Designing a minibinder for a colicin-like immunity protein

The target is a self-protective colicin-like immunity protein from Pasteurellaceae, or possibly one domain of it.

Target sequence: MAKSLMLQYALDFHKGHVPVTQFADLFFDLFYDNKQSSNEEEAAAEATIFLCVDAYSPDVPKDQMEIAELCRMSEMKLRKEVEDALKRANVL

Starting binder sequence: SPSLASIRSLARILVLNADASDEAIERGLSILRSMVERIKEDKEKAEKVLSFVERALRVKRAA

Predicted complex (target, then binder):
């Protein structure tokens, strides 16, 4: 069992149980509301996934949205990054 | 003045390019730490992002 609530939710997303937009919205809340895992590899995965979610659905002012959209991460890339992070953390 | 968005953007660049040279990583971290120190709003969130990034880089670069 993954010890991190964030990583368990990311695993559910990886398995296709959670739509990407719901995953992105809720993952921000999980990141800010929860302590980072005491396991270093899990902590690294939590941070990596958070930053990839941010790249998929950036929270930027409107005057920066044009540039943010040009650099936006696709759902396909997000899923690849989440899978890789979970593997590094031995959740997959 | 730094924003939480710009902090997250630099953090992303660093973590997704963790295989960059020691010099590049240290320079990026120095900039990120400075932004977190100077931010006027969302300081607690910015500090959390920095803490997560530092741990992520430590793990990724130790391999």

All structures and outcomes here are computed predictions, and none comes from an experiment.

1. Q: What do Arg8Phe and Phe52Glu do to the starting binder? A: They are predicted to weaken binding, and the variant cannot be docked with confidence. In the first helix, Arg8 forms a salt bridge with target Asp54, which phenylalanine cannot do. In the third, Phe52 lies against target Met6, Phe31 and Ala47, a greasy setting for a glutamate. Either change could be responsible.

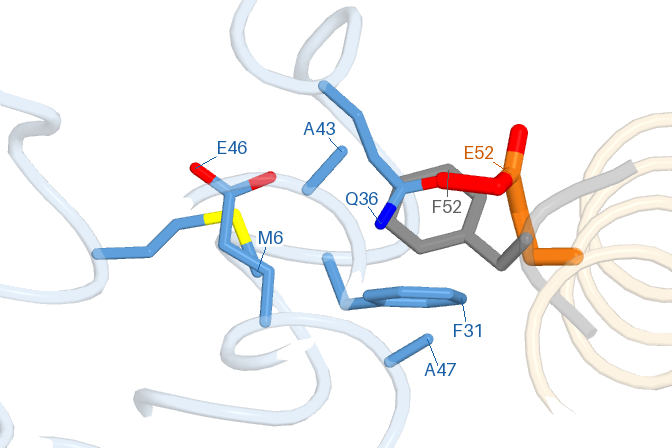
Phe52Glu near target Met6, Phe31 and Ala47, with the old side chain gray, the new one orange and target residues blue. Only one of the repeated predictions is pictured each time, with dashes for its possible hydrogen bonds; the text goes by what most predictions agree on, which may be fewer bonds.

2. Q: What about Arg8Asn with Phe52Met? A: This pair is inferior to the start by the score, and its placement is uncertain. Methionine keeps binder position 52 hydrophobic, while asparagine removes the charge and reach that Arg8 offers target Asp54. The pair alone cannot separate these effects.

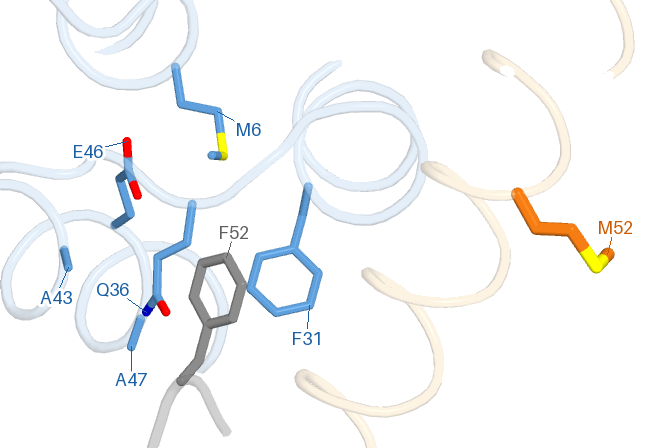
Phe52Met overlaid on the earlier pose, near target Met6, Phe31 and Gln36.

3. Q: How does Val53Lys fare? A: It is predicted to weaken binding, leaving no reliable complex. Val53, in the binder's third helix, only grazes target Leu51, so lost contacts explain little. A charged side chain may disturb the binder's own packing.

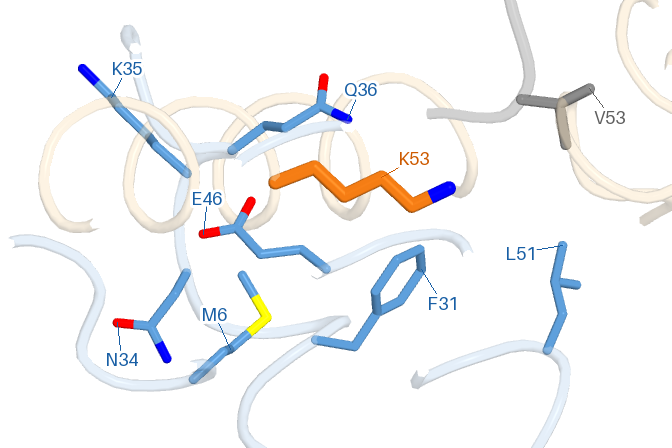
Val53Lys overlaid on the earlier pose, with target Phe31, Glu46 and Leu51.

4. Q: What does Phe52Met do alone? A: It is predicted to strengthen binding, and this variant becomes the best design so far. Met52 keeps target Phe31, Gln36 and Ala47, but trades Met6 and Glu46 for Phe50 and Leu51. A flexible chain probably fits this hydrophobic patch better than a rigid ring, even though the binder's Ala11 and Val15 lose some packing. The result also points to Arg8Asn as the liability in variant 2.

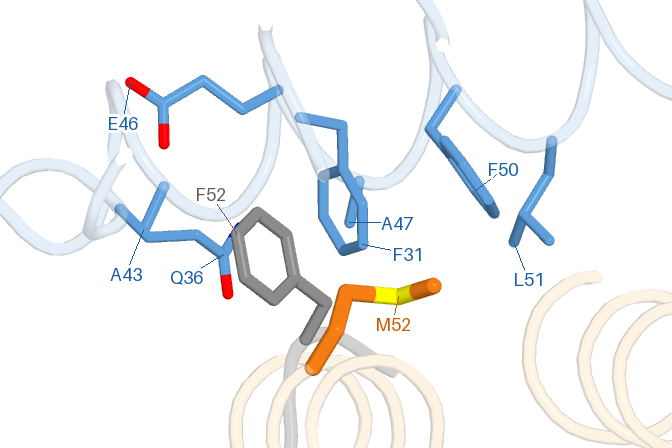
Phe52Met among target Phe31, Ala47, Phe50 and Leu51.

5. Q: With Met52 in place, what follows from Arg8Pro and Lys60Leu? A: The variant is inferior by the score. Pro8 still touches target Asp54, but the salt bridge and the packing on target Phe50 are gone, and proline may also strain the helix. Binder position 60 makes no lasting contact with either side chain, so suspicion falls mainly on the proline.

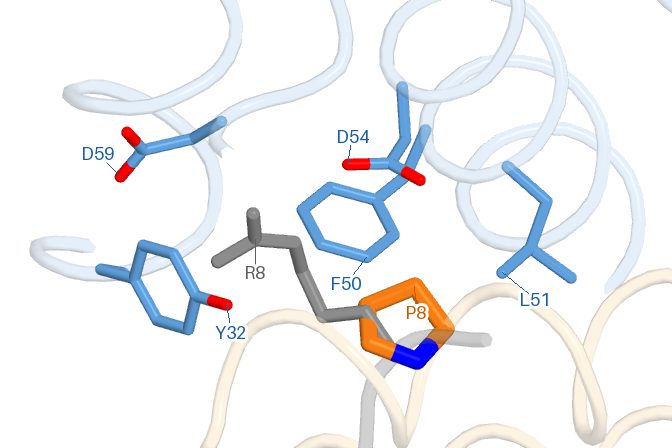
Arg8Pro near target Phe50 and Asp54.

6. Q: What is the effect of Ala11Val plus Arg55Met? A: They are predicted to weaken binding sharply, and no dependable pose emerges. The binder's Arg55 makes a salt bridge with target Glu40 and hydrogen bonds to the backbone of target Ser37 and Ser38. Methionine can replace none of these. Valine might also crowd the space where Ala11 brushes target Leu51.

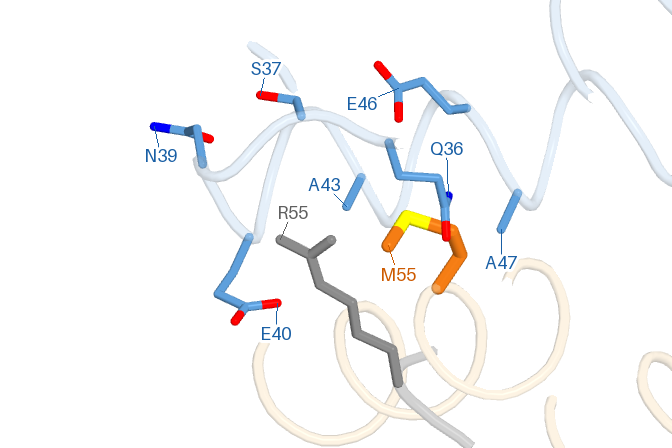
Arg55Met overlaid on the earlier pose, near target Ser37, Glu40 and Ala43.

7. Q: How does Arg8Trp compare with the best design so far? A: It is far inferior by the score, with no trustworthy docking. Tryptophan could in principle pack on target Phe50, as the arginine does, but it offers no positive charge to target Asp54. Bulk seems a poor substitute for the salt bridge.

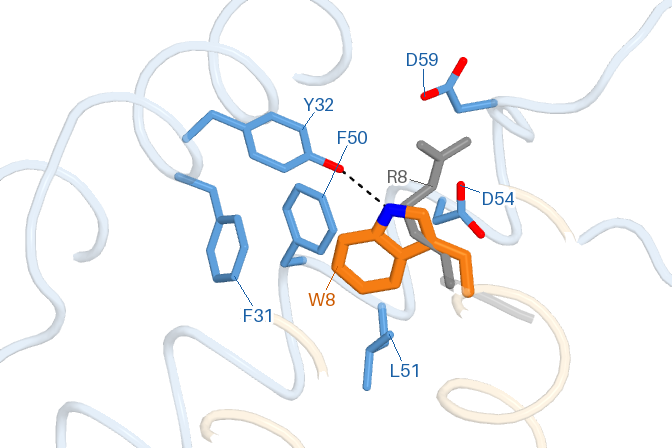
Arg8Trp with target Tyr32, Phe50 and Asp54.

8. Q: And Lys45Leu together with Val49Ile? A: Predicted binding weakens greatly, and the binder's position becomes uncertain. In its third helix, Lys45 rests on target Tyr32 and Val49 on target Phe50. Both replacements are hydrophobic and could plausibly suit aromatic neighbors, so the contacts offer no clear explanation.

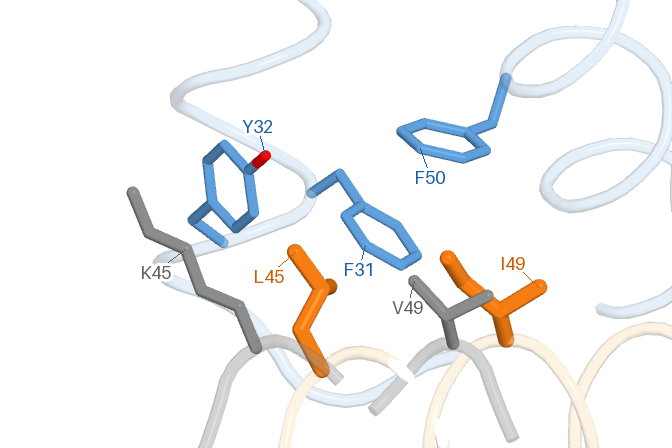
Lys45Leu and Val49Ile near target Phe31, Tyr32 and Phe50.

9. Q: What happens with Val49Thr? A: This variant is much inferior by the score and has no convincing docked arrangement. Threonine is nearly the shape of valine but swaps a methyl group for a hydroxyl. That polarity may be costly beside target Phe50 or within the binder's own fold.

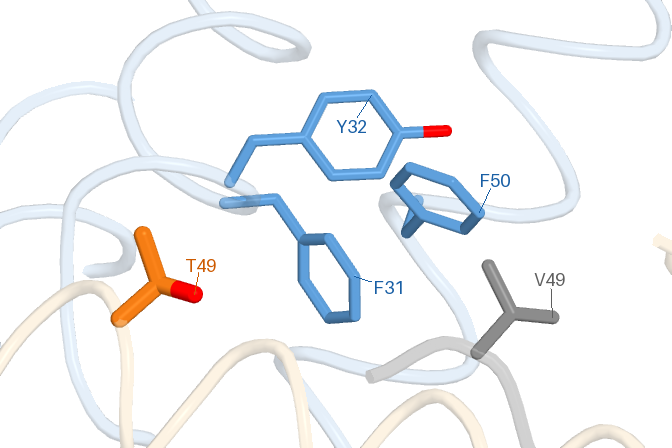
Val49Thr overlaid on the earlier pose, near target Phe31, Tyr32 and Phe50.

10. Q: What comes of Arg8Ala? A: It is predicted to weaken binding substantially, and the complex is no longer modelled with confidence. Alanine suits a helix and is unlikely to clash, so the probable cause is what it removes: the salt bridge to target Asp54 and a long chain lying on target Phe50.

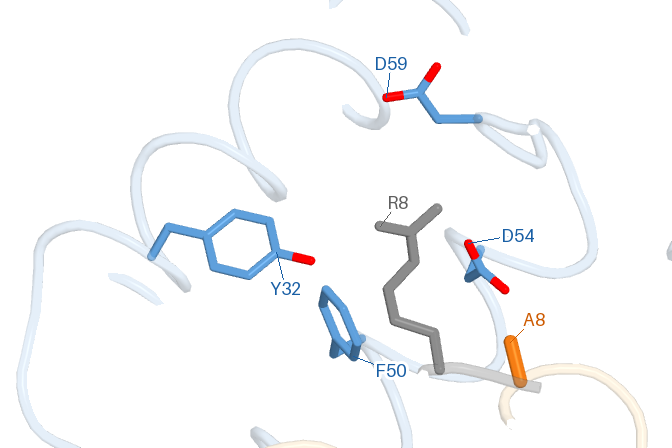
Arg8Ala with target Phe50, Asp54 and Asp59.

11. Q: Where do Lys48Arg and Val59Ile leave the design? A: They leave it about level by the score, and neither is kept. Like the lysine, the binder's Arg48 hydrogen bonds to the backbone of target Phe31 and Asn34 and packs on Phe31 and Tyr32. Ile59 touches target Glu40 just as valine does. Elsewhere, Arg8 gains a salt bridge to target Asp59 while Arg55 loses its bridge to target Glu40, which may even out.

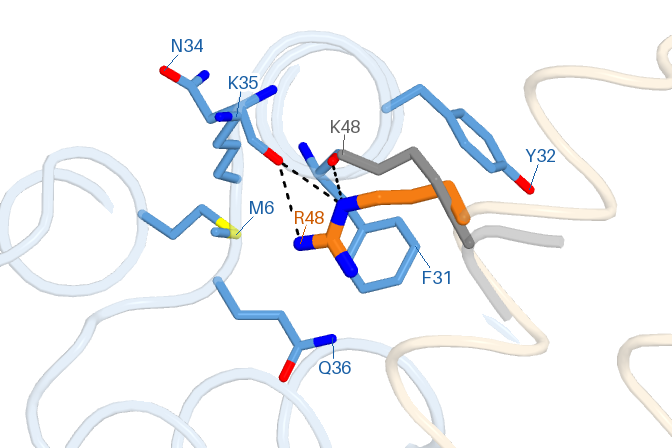
Lys48Arg beside target Phe31, Tyr32 and Asn34.

12. Q: How about Lys45Met with Lys48His? A: The pair is predicted to weaken binding, with the docking left in doubt. Histidine is shorter than Lys48 and mostly neutral, so it may miss the backbone of target Phe31 and Asn34. Met45 removes another positive charge, beside target Tyr32. Their separate effects are unknown.

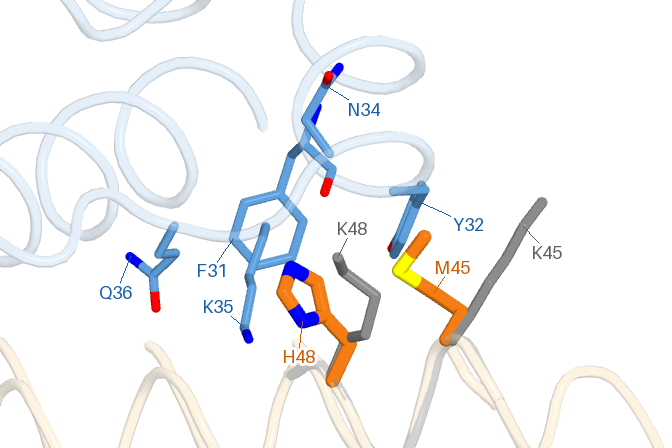
Lys45Met and Lys48His overlaid on the earlier pose, near target Phe31, Tyr32 and Asn34.

13. Q: What do Arg8Lys and Lys60Leu do together? A: The variant is far superior by the score, and both changes join Met52 in the best design so far. Lys8 preserves the salt bridge to target Asp54 and the packing on target Phe50. Leu60 now reaches target Ala44, as does the binder's Ala56, while Ala11 and Val15 regain target Leu51 and Thr48, respectively. This packing may outweigh the losses, which include the bridge from Arg12 to target Asp54 and Val49's contact with target Phe50. Neither change is tested alone, so the credit belongs to the pair.

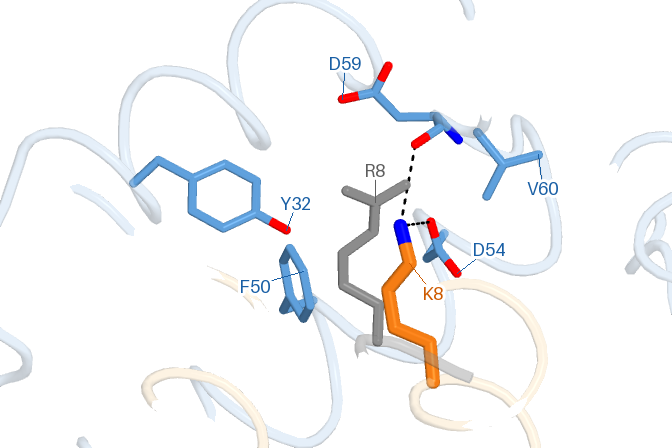
Arg8Lys near target Phe50, Asp54 and Asp59.

14. Q: Building on that, what about Arg12Met and Glu37Lys? A: They are predicted to strengthen binding markedly, and both are carried forward. Met12 packs on target Leu51 and Ala55 as the arginine does, without bringing a charge to that hydrophobic surface. Along the same helix, Ala5 gains target Ile67 and Ser9 gains target Cys71, though Lys8 leaves target Phe50 and Lys45 leaves target Tyr32. Position 37, in the binder's second helix, has no stable contact before or after. Its charge reversal could still help against this acidic target, so the gain cannot be assigned to methionine alone.

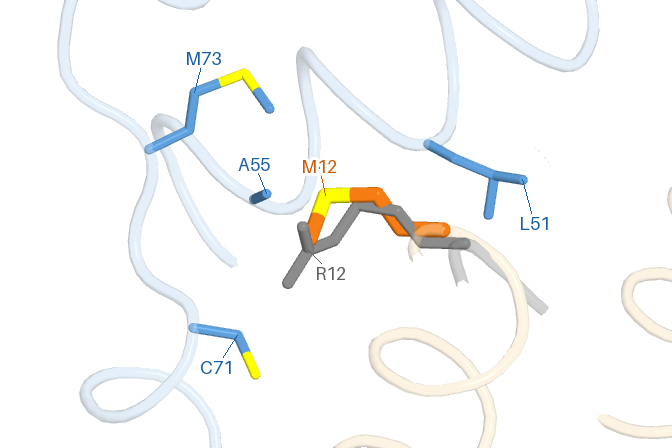
Arg12Met near target Leu51, Ala55 and Cys71.

15. Q: What does Val53Gln do to this design? A: Predicted binding becomes far weaker, and no pose can be trusted. The binder's valine still makes only glancing contact with target Leu51. Since neutral glutamine and charged lysine both do poorly, the position may need a compact nonpolar side chain to support the fold.

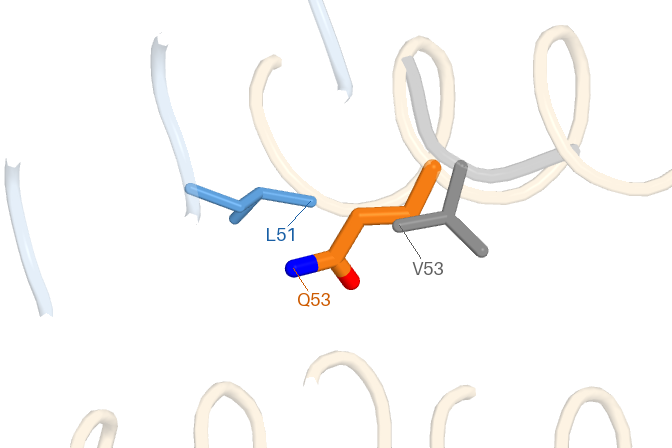
Val53Gln overlaid on the earlier pose, with target Leu51.

16. Q: How do Met12Leu and Val53Asn turn out? A: They are greatly inferior by the score, with no secure placement. Branched leucine might fit target Leu51 and Ala55 less well than methionine. However, asparagine is another polar replacement for the binder's Val53 and could account for the drop by itself.

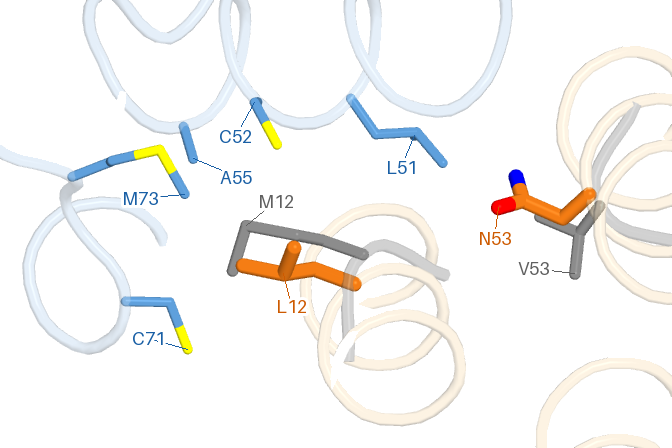
Met12Leu and Val53Asn overlaid on the earlier pose, near target Leu51, Cys52 and Ala55.

17. Q: What if Met52Phe restores the original residue? A: The reversal is predicted to weaken binding considerably. The ring returns to target Met6, Gln36 and Glu46 and gives up Phe50 and Leu51. A few earlier contacts reappear, but the binder's Ala5, Ser9 and Leu16 lose target Ile67, Cys71 and Cys52, respectively. The ring seems to shift how the whole binder sits, at the first helix's expense.

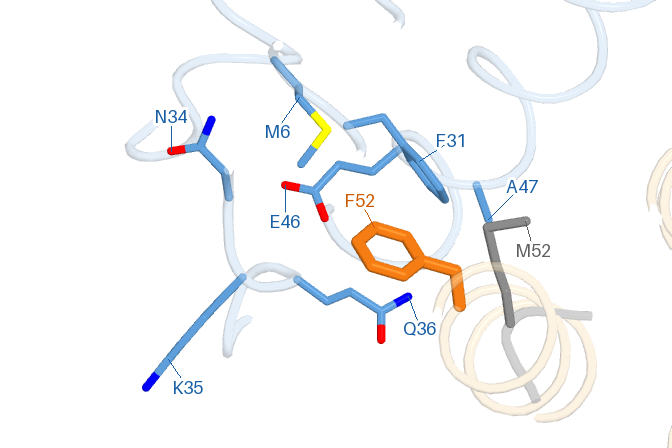
Met52Phe among target Met6, Phe31, Gln36 and Glu46.

18. Q: What is the outcome of Ala5Gln with Lys8Asn? A: By the score, this variant is far inferior. Asn8 hydrogen bonds to target Asp54 but loses the salt bridge and the hydrogen bond to target Asp59's backbone. Gln5 keeps target Val60 but loses Ile67 and the backbone hydrogen bond with target Gln64, which the binder's Ser3 and Leu4 also leave. Lost charge and added bulk may both loosen this end of the helix.

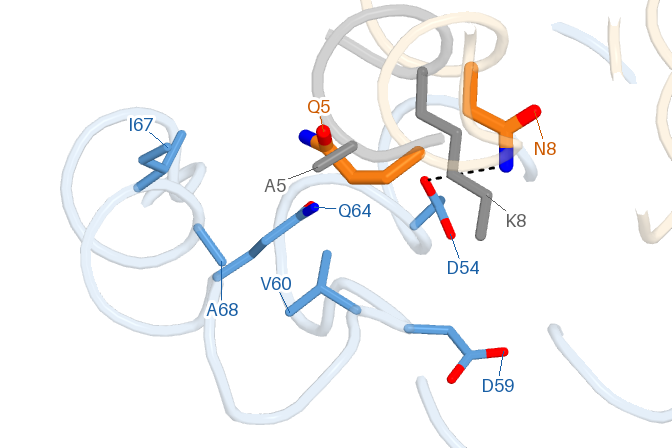
Ala5Gln and Lys8Asn near target Asp54, Asp59, Val60 and Gln64.

19. Q: What do Ala5Val and Ala11Phe bring? A: They bring a steep weakening of predicted binding and an unresolved pose. The binder's Ala5 sits against target Val60 and Ile67, and Ala11 against target Leu51. Larger side chains may hold the helix off the surface, although either change could be the cause.

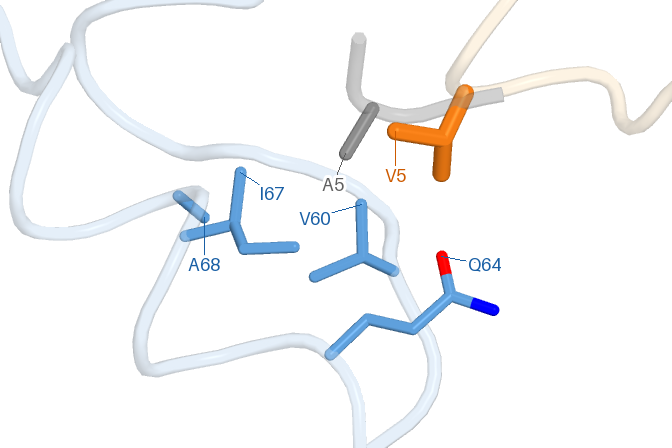
Ala5Val near target Val60, Gln64 and Ile67.

The best design overall is variant 14, which carries Arg8Lys, Arg12Met, Glu37Lys, Phe52Met and Lys60Leu. It is far superior to the start by the score, and its interface is modelled with confidence.

Final binder sequence: SPSLASIKSLAMILVLNADASDEAIERGLSILRSMVKRIKEDKEKAEKVLSMVERALRVLRAA

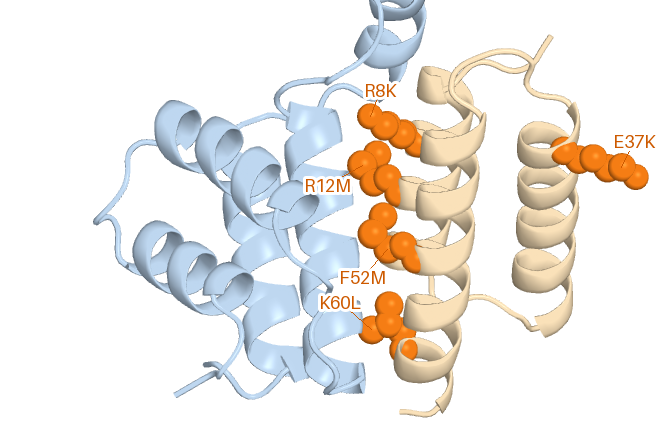
The final complex, with the target pale blue, the binder pale orange and the side chains that differ from the start as orange spheres.

So what does this target want? The predictions favor two binder helices laid across a hydrophobic patch, with positive charges at its edges. The clearest preference is methionine over phenylalanine at binder position 52, reaching target Phe31, Ala47, Phe50 and Leu51. Met12, Ala11 and Val15 also cover target Leu51, while Ala56, Val59 and Leu60 gather around target Ala44. The support for Met12, Leu60 and Lys37 comes only from paired changes.

At the edges, the predictions favor a long, positive side chain at binder position 8 for target Asp54. Paired changes also suggest keeping Arg55 for target Glu40, lysine or arginine at position 48 beside target Phe31, and small residues at positions 5 and 11.

They argue against a neutral residue at binder position 8, a ring or acid at 52, and polar replacements for Val49 or Val53. Those two valines have little contact with the target in the final model, yet every variant that replaces either is predicted to bind more weakly.